Interviewer: An aspartate sits beside a run of leucines on a helix of our target, a Pseudomonas RelE/ParE family toxin.

The target sequence is: MRTIALTEKARSDLLSIHEYYVANAGPKVAAGIILHLLEKLDPLTIFSSMGRPALRPGVRELVFVRYPFLALYRINDQEIQVIRIRHQRNA

The starting nanobody is: QVQLVESGGGLVQAEGSLRLSCLVSGDITDYYLMGWYRQAPGKQREFVARIGNDGRALYADSVRGRFTISKDNSKKTLYLQMGSLQPEDTAVYYCRLFGLYQYWGQGTQVTVSS

Computed backbone of the complex, before any changes:
């Protein structure tokens, strides 16, 4: 299996999402949402290609079903690197 | 500065039991996953079990029904109760915490003799 790491930008994205939900739904709900996102990221250590190709070459995206977010990530030999966690765009 | 320290490994006869502990020190958020992984000689590290801060657990198929993951939040300790141990369970067992950062313990050796 590969390891998984969040970049500084991805960690900042999670903290911003957490802060938003603390303000809008309270700290318990906010922690539960972030825990859910982490639970959905963790399988990438085994099933690295379960996301879909993003527009940028070498980047994939994992779309979260329950909440309107996606994660952008790269795969290398030893590591899954989560680059961003962002709100889904309304097209 | 989170640290994870495993204990409880050792030598045990086949069909025996062991309980591993992982003590967490340092400040952590209230959203994280903890788990156990293992690495047998000459093999890659593999998933054993994980538990979220909400208490929900997931197990590898190879250990389902024999191992139980649990945590004691008051003691900041993760446990792995291992039953019906077989020689194939021989490995170094690692504790992991995944949240904003990923942390690993140094591992504890489990050896199951036939």
């Amino acid at each position: 299996m590969r390891t998984i790491a969040l970049t500084e930008k991805a960690r900042s994205d999670l903290l911003s999402i957490h802060e938003y939900y603390v303000a809008n739904a309270g700290p318990k709900v906010a922690a539960g949402i972030i825990l859910h996102l982490l639970e959905k990221l963790d399988p990438l250590t085994i099933f690295s290609s379960m996301g879909r190709p993003a527009l940028r070459p070498g980047v994939r995206e994992l779309v979260f079903v329950r909440y309107p977010f996606l994660a952008l990530y790269r795969i290398n030999d030893q590591e899954i690197q989560v680059i961003r966690i962002r709100h889904q765009r309304n097209a | 500065q989170v640290q994870l320290v495993e204990s409880g490994g050792g030598l045990v006869q086949a069909e025996g039991s062991l309980r591993l502990s992982c003590l967490v020190s340092g400040d952590i958020t209230d959203y994280y996953l903890m788990g156990w992984y293992r690495q047998a000689p000459g093999k890659q590290r593999e998933f054993v079990a994980r538990i979220g801060n909400d208490g929900r657990a997931l197990y590898a198929d190879s250990v389902r029904g024999r191992f139980t993951i649990s945590k004691d939040n008051s003691k900041k300790t993760l446990y792995l109760q291992m039953g019906s141990l077989q020689p194939e369970d021989t490995a170094v067992y690692y504790c992991r915490l995944f949240g904003l950062y990923q942390y690993w313990g140094q591992g504890t050796q489990v050896t199951v003799s036939s």

How does the binder meet that aspartate?

Designer: Its R50 and R96 form salt bridges with the aspartate, D42, while its loops cover nearby hydrophobic residues. Both the structures and the verdicts on binding are computed, not measured. Numbering is sequential along each chain, not by an antibody scheme. Replaced residues are always the binder's, and the residues they touch are the target's. Each variant is compared with the template, the best design so far.

Interviewer: Y31 packs against H18, A31, I34 and L35, and F98 against I4, L6, L38 and D42. Does predicted binding survive Y31M with F98M intact?

Designer: No, it weakens. M31 has no steady contact and M98 keeps only I4 and L38. The binder's Y32 moves onto A31, I34 and L35, apparently without making up for the lost rings.

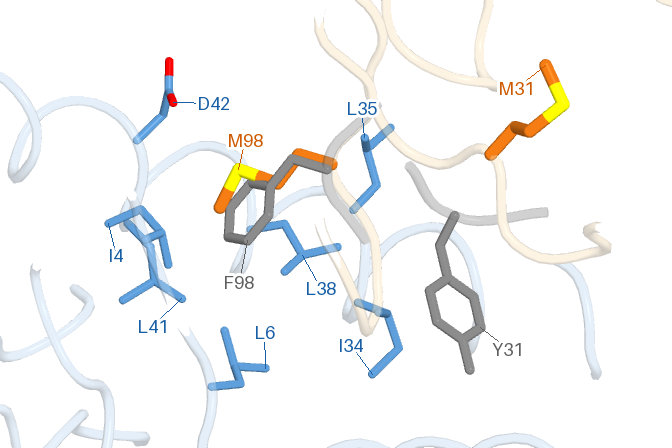
Y31M and F98M near target I4, L6, I34, L35 and L38, with old side chains gray, new ones orange and target residues blue. Here and below, any dashes link polar atoms that lie close in one sampled model; the text follows the consensus of the predictions, so the two can differ.

Interviewer: L33, in CDR1, rests on L35, L38, E39 and D42. Will Y31M with L33R let the binder engage more strongly?

Designer: No, far less strongly, by prediction. No reliable pose emerges. Arginine might suit the acids, but probably not the leucines.

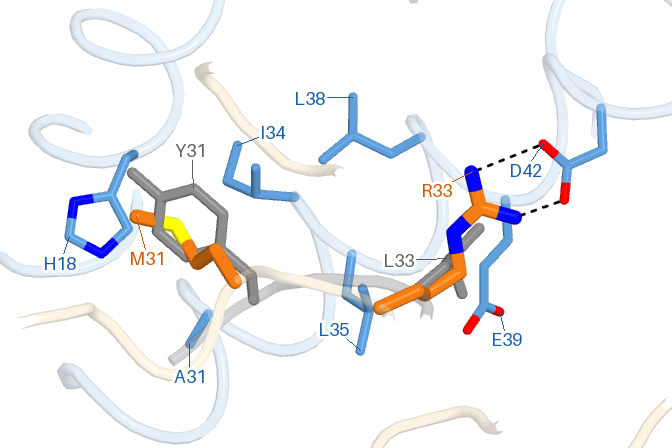
Y31M and L33R by target H18, I34, L35, L38 and E39.

Interviewer: Y101, in CDR3, lies against R11. Does L33R with Y101W weaken or strengthen binding?

Designer: It greatly weakens predicted binding, again leaving the pose uncertain. L33R is the common suspect, though it never appears alone.

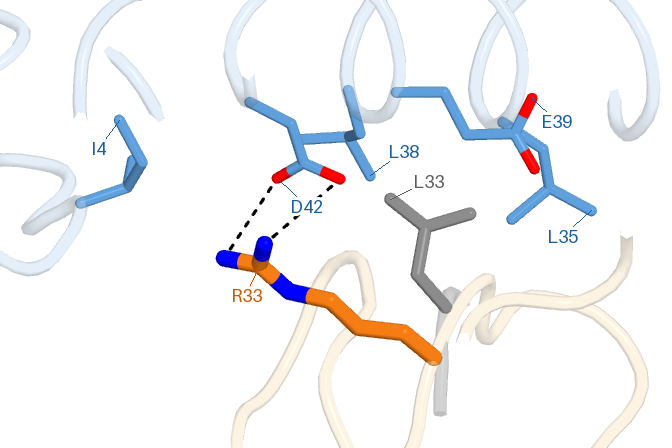
L33R by target L35, L38, E39 and D42.

Interviewer: R50S with R96Q replaces both partners of D42. Is that a gain or a loss?

Designer: Seemingly a large loss, with no dependable pose predicted. Neutral side chains cannot form the salt bridges that likely position the binder.

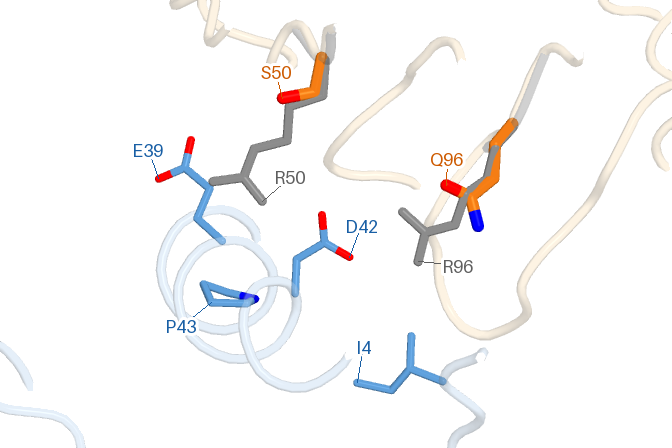
R50S and R96Q, laid onto the template's pose, near target E39 and D42.

Interviewer: L33I reshapes the side chain over L35, L38, E39 and D42, and Q102E changes one that grazes T3 and I4. Is this variant a poorer binder than the template?

Designer: No, it is a better predicted binder and becomes the template. I33 keeps E39 and D42, while E102 packs on T3 and hydrogen-bonds to the I4 backbone. That hold on the strand may help, but the replacements share the credit.

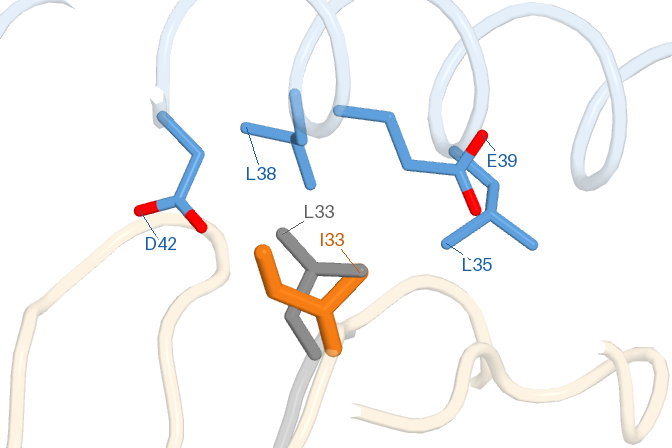
L33I by target L35, L38, E39 and D42.

Interviewer: D30, in CDR1, only brushes A31. Does binding survive D30G intact?

Designer: No, the prediction is much weaker. G30 brushes A31 and L35, and the binder's Y101 loses a hydrogen bond to R11. Glycine may loosen the loop, with effects farther away.

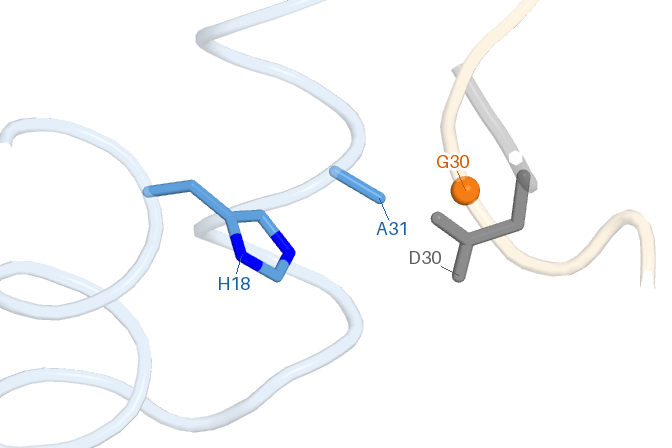
D30G near target H18 and A31.

Interviewer: R96, at the base of CDR3, pairs with D42. Will R96Y give stronger engagement?

Designer: No, far weaker in the model, with no settled pose. Tyrosine lacks the charge that the aspartate appears to need.

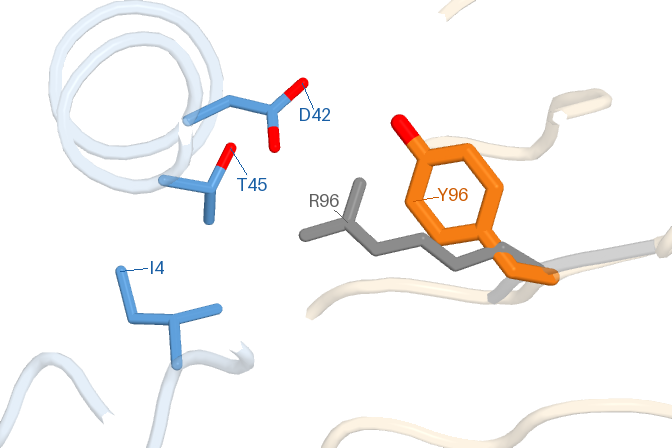
R96Y, laid onto the template's pose, near target I4, D42 and T45.

Interviewer: Does R96V with F98M, replacing that arginine and the ring on I4, L6 and L38, weaken or strengthen binding?

Designer: It sharply weakens predicted binding, and the placement is unreliable. Losing the salt bridge could be enough, whatever methionine does.

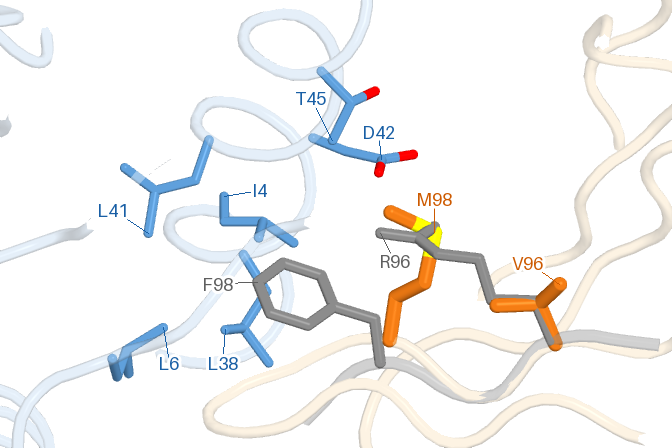
R96V and F98M, laid onto the template's pose, near target I4, L6, L38 and D42.

Interviewer: N53, in CDR2, just reaches L35. Is N53D a gain or a loss?

Designer: A predicted loss. D53 touches L35 just as lightly. Extra negative charge may be unwelcome, since the binder's D54 is already close to the target's E39.

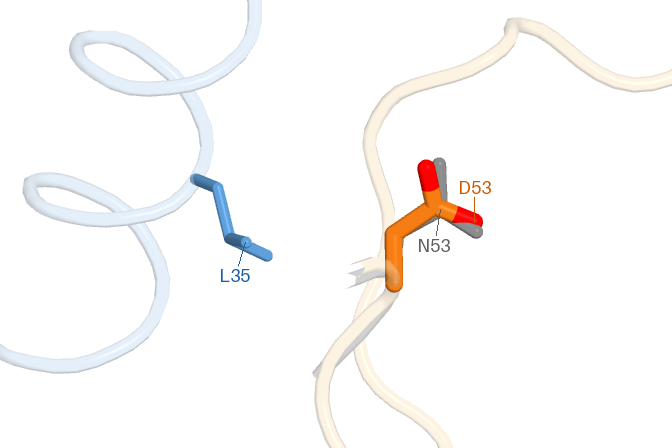
N53D beside target L35.

Interviewer: G52 skims L35 and E39, and L100 packs on R11, L14 and L15. Does G52V with L100M make a poorer binder?

Designer: Yes, a poorer one in the model. M100 keeps those partners, V52 skims only E39, and the binder's D54 is no longer near that like charge. These contacts don't explain the decline.

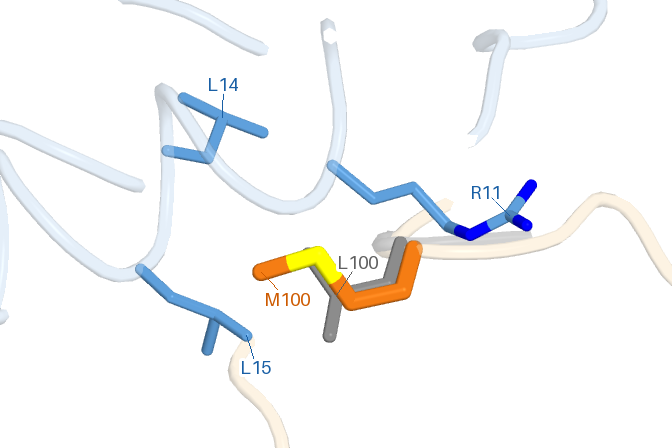
L100M against target R11, L14 and L15.

Interviewer: N53 grazes L35, while Y101 packs on R11 and hydrogen-bonds to it. Does binding survive N53L with Y101D?

Designer: No, it is predicted to weaken greatly. L53 still only grazes L35, and D101 forms a salt bridge with R11. An exposed charge pair may be a poor trade for a ring lying against arginine, though N53L could contribute.

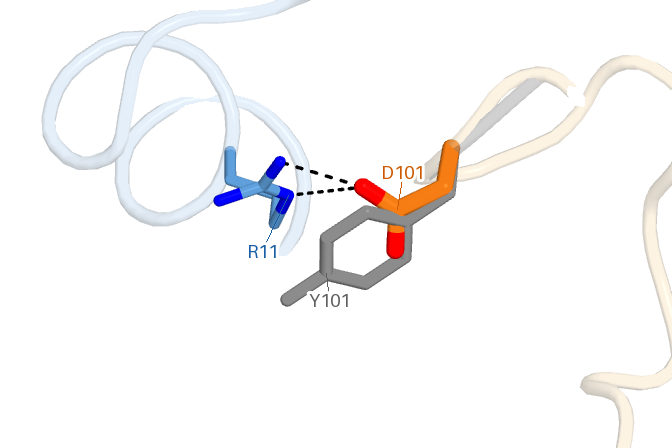
Y101D beside target R11.

Interviewer: R50, in CDR2, also pairs with D42. Will R50F let the binder hold more strongly?

Designer: No, much less strongly, the prediction says, and no clear pose forms. A bulky, uncharged ring probably suits this acidic patch badly.

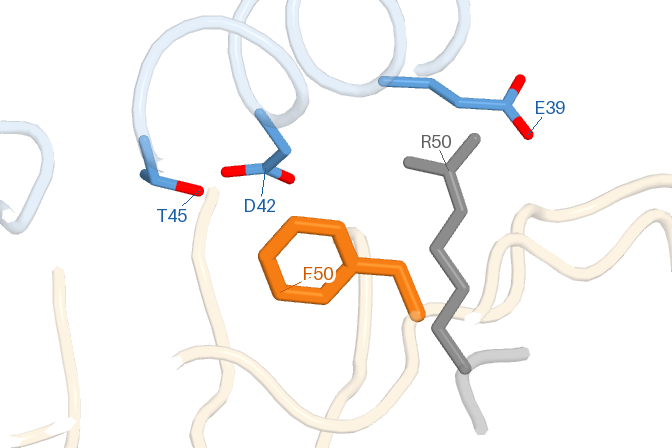
R50F near target E39, D42 and T45.

Interviewer: R96 bridges to D42, and E102 holds T3 and the I4 backbone. Does R96Y with E102L weaken or strengthen binding?

Designer: It weakens modelled binding considerably. Y96 hydrogen-bonds to D42, and L102 packs on I4 without the backbone bond. The binder's F47 and W104 reach target I46 and T3 respectively, but Y101 loses its bond to R11. A neutral hydrogen bond seems no substitute for the salt bridge.

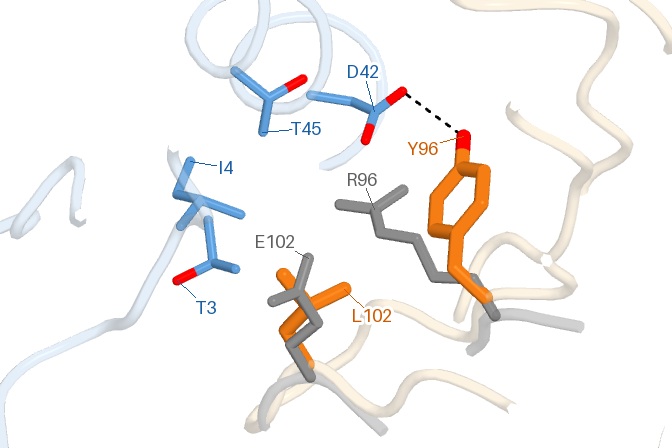
R96Y and E102L near target T3, I4, D42 and T45.

Interviewer: T29, in CDR1, has no steady contact, and G99, in CDR3, brushes L38. Is T29R with G99N a gain or a loss?

Designer: Seemingly a gain in predicted binding, so this becomes the template. R29 lightly touches L15, and N99 still brushes L38. Such faint contacts neither explain the gain nor show which replacement matters.

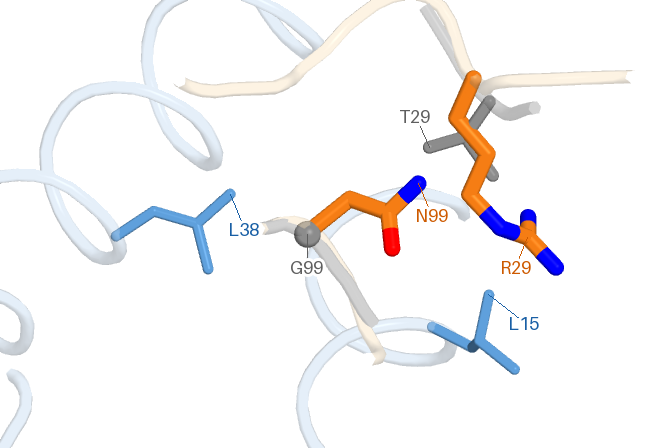
T29R and G99N near target L15 and L38.

Interviewer: In this template R96 still pairs with D42. Does R96Y make a poorer binder here?

Designer: Yes, a far poorer one by prediction, without a trustworthy pose. The new loop residues apparently cannot compensate for the missing charge.

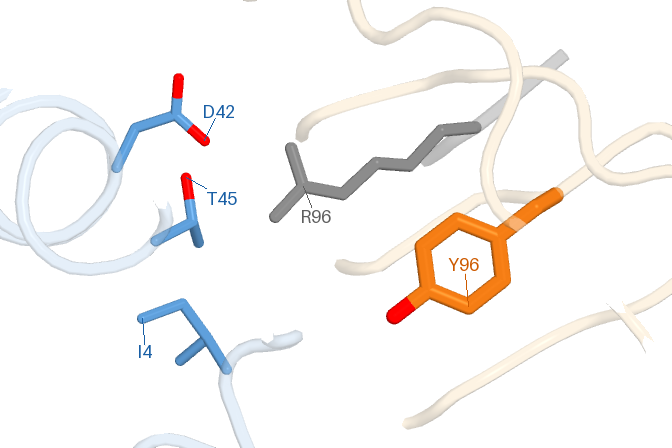
R96Y near target I4, D42 and T45.

Interviewer: Y32 skims L35 and L38, and Y101 packs against and bonds to R11. Does binding survive Y32L with Y101S?

Designer: No, expected binding falls steeply. L32 skims I34 and L35, S101 hardly reaches R11, and the binder's I33 comes off D42. Losing the ring at 101 is a plausible cause, though it isn't isolated.

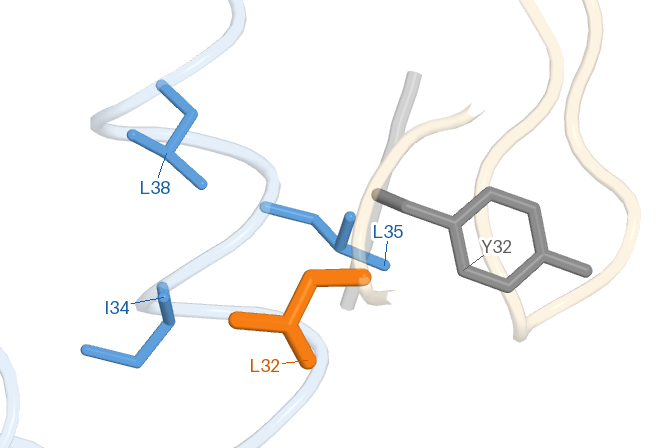
Y32L near target I34, L35 and L38.

Interviewer: N53 still just reaches L35. Will N53S let the binder engage more strongly?

Designer: Yes, more strongly in the prediction, and it is kept. S53 barely meets L35, but the binder's R50 switches its salt bridge from D42 to E39. A small neutral residue may let CDR2 settle so that both acids have partners.

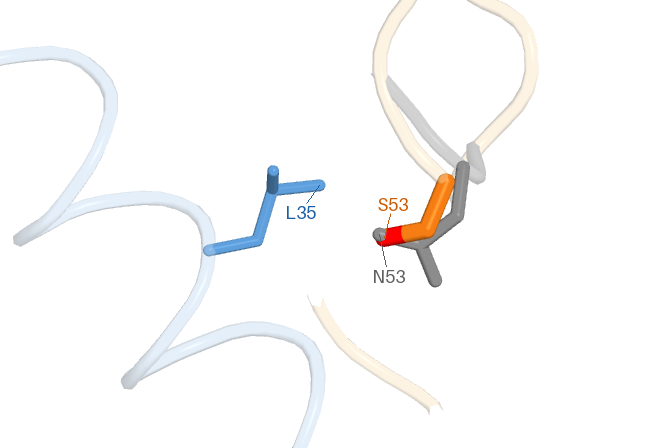
N53S beside target L35.

Interviewer: Which design comes out best overall?

Designer: That one, carrying T29R, L33I, N53S, G99N and Q102E. It is predicted to bind far better than the start, with a confidently modelled interface.

Its sequence is: QVQLVESGGGLVQAEGSLRLSCLVSGDIRDYYIMGWYRQAPGKQREFVARIGSDGRALYADSVRGRFTISKDNSKKTLYLQMGSLQPEDTAVYYCRLFNLYEYWGQGTQVTVSS

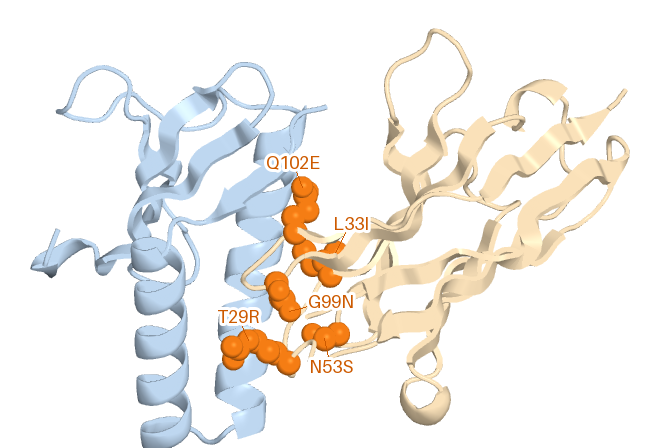
The final complex, target pale blue and binder pale orange, with side chains that differ from the start as orange spheres.

Interviewer: What does this target want from a binder?

Designer: The predictions favor positive charge facing its acids: binder R96 for D42, and R50 and R56 for E39. They favor hydrophobic cover alongside, with binder Y31 on H18, A31, I34 and L35, I33 on L38, F98 on I4, L6 and L38, and L100 on L14 and L15. Binder Y101 offers the target's R11 both a ring and a hydrogen bond, and E102 holds the strand at I4. Position 53 does best small and neutral.

They argue against removing the arginine at 50 or 96, glycine at 30 and aspartate at 53. Arginine at 33 and swapping out the rings at 31, 98 or 101 also look unfavorable, though that evidence comes only from paired replacements.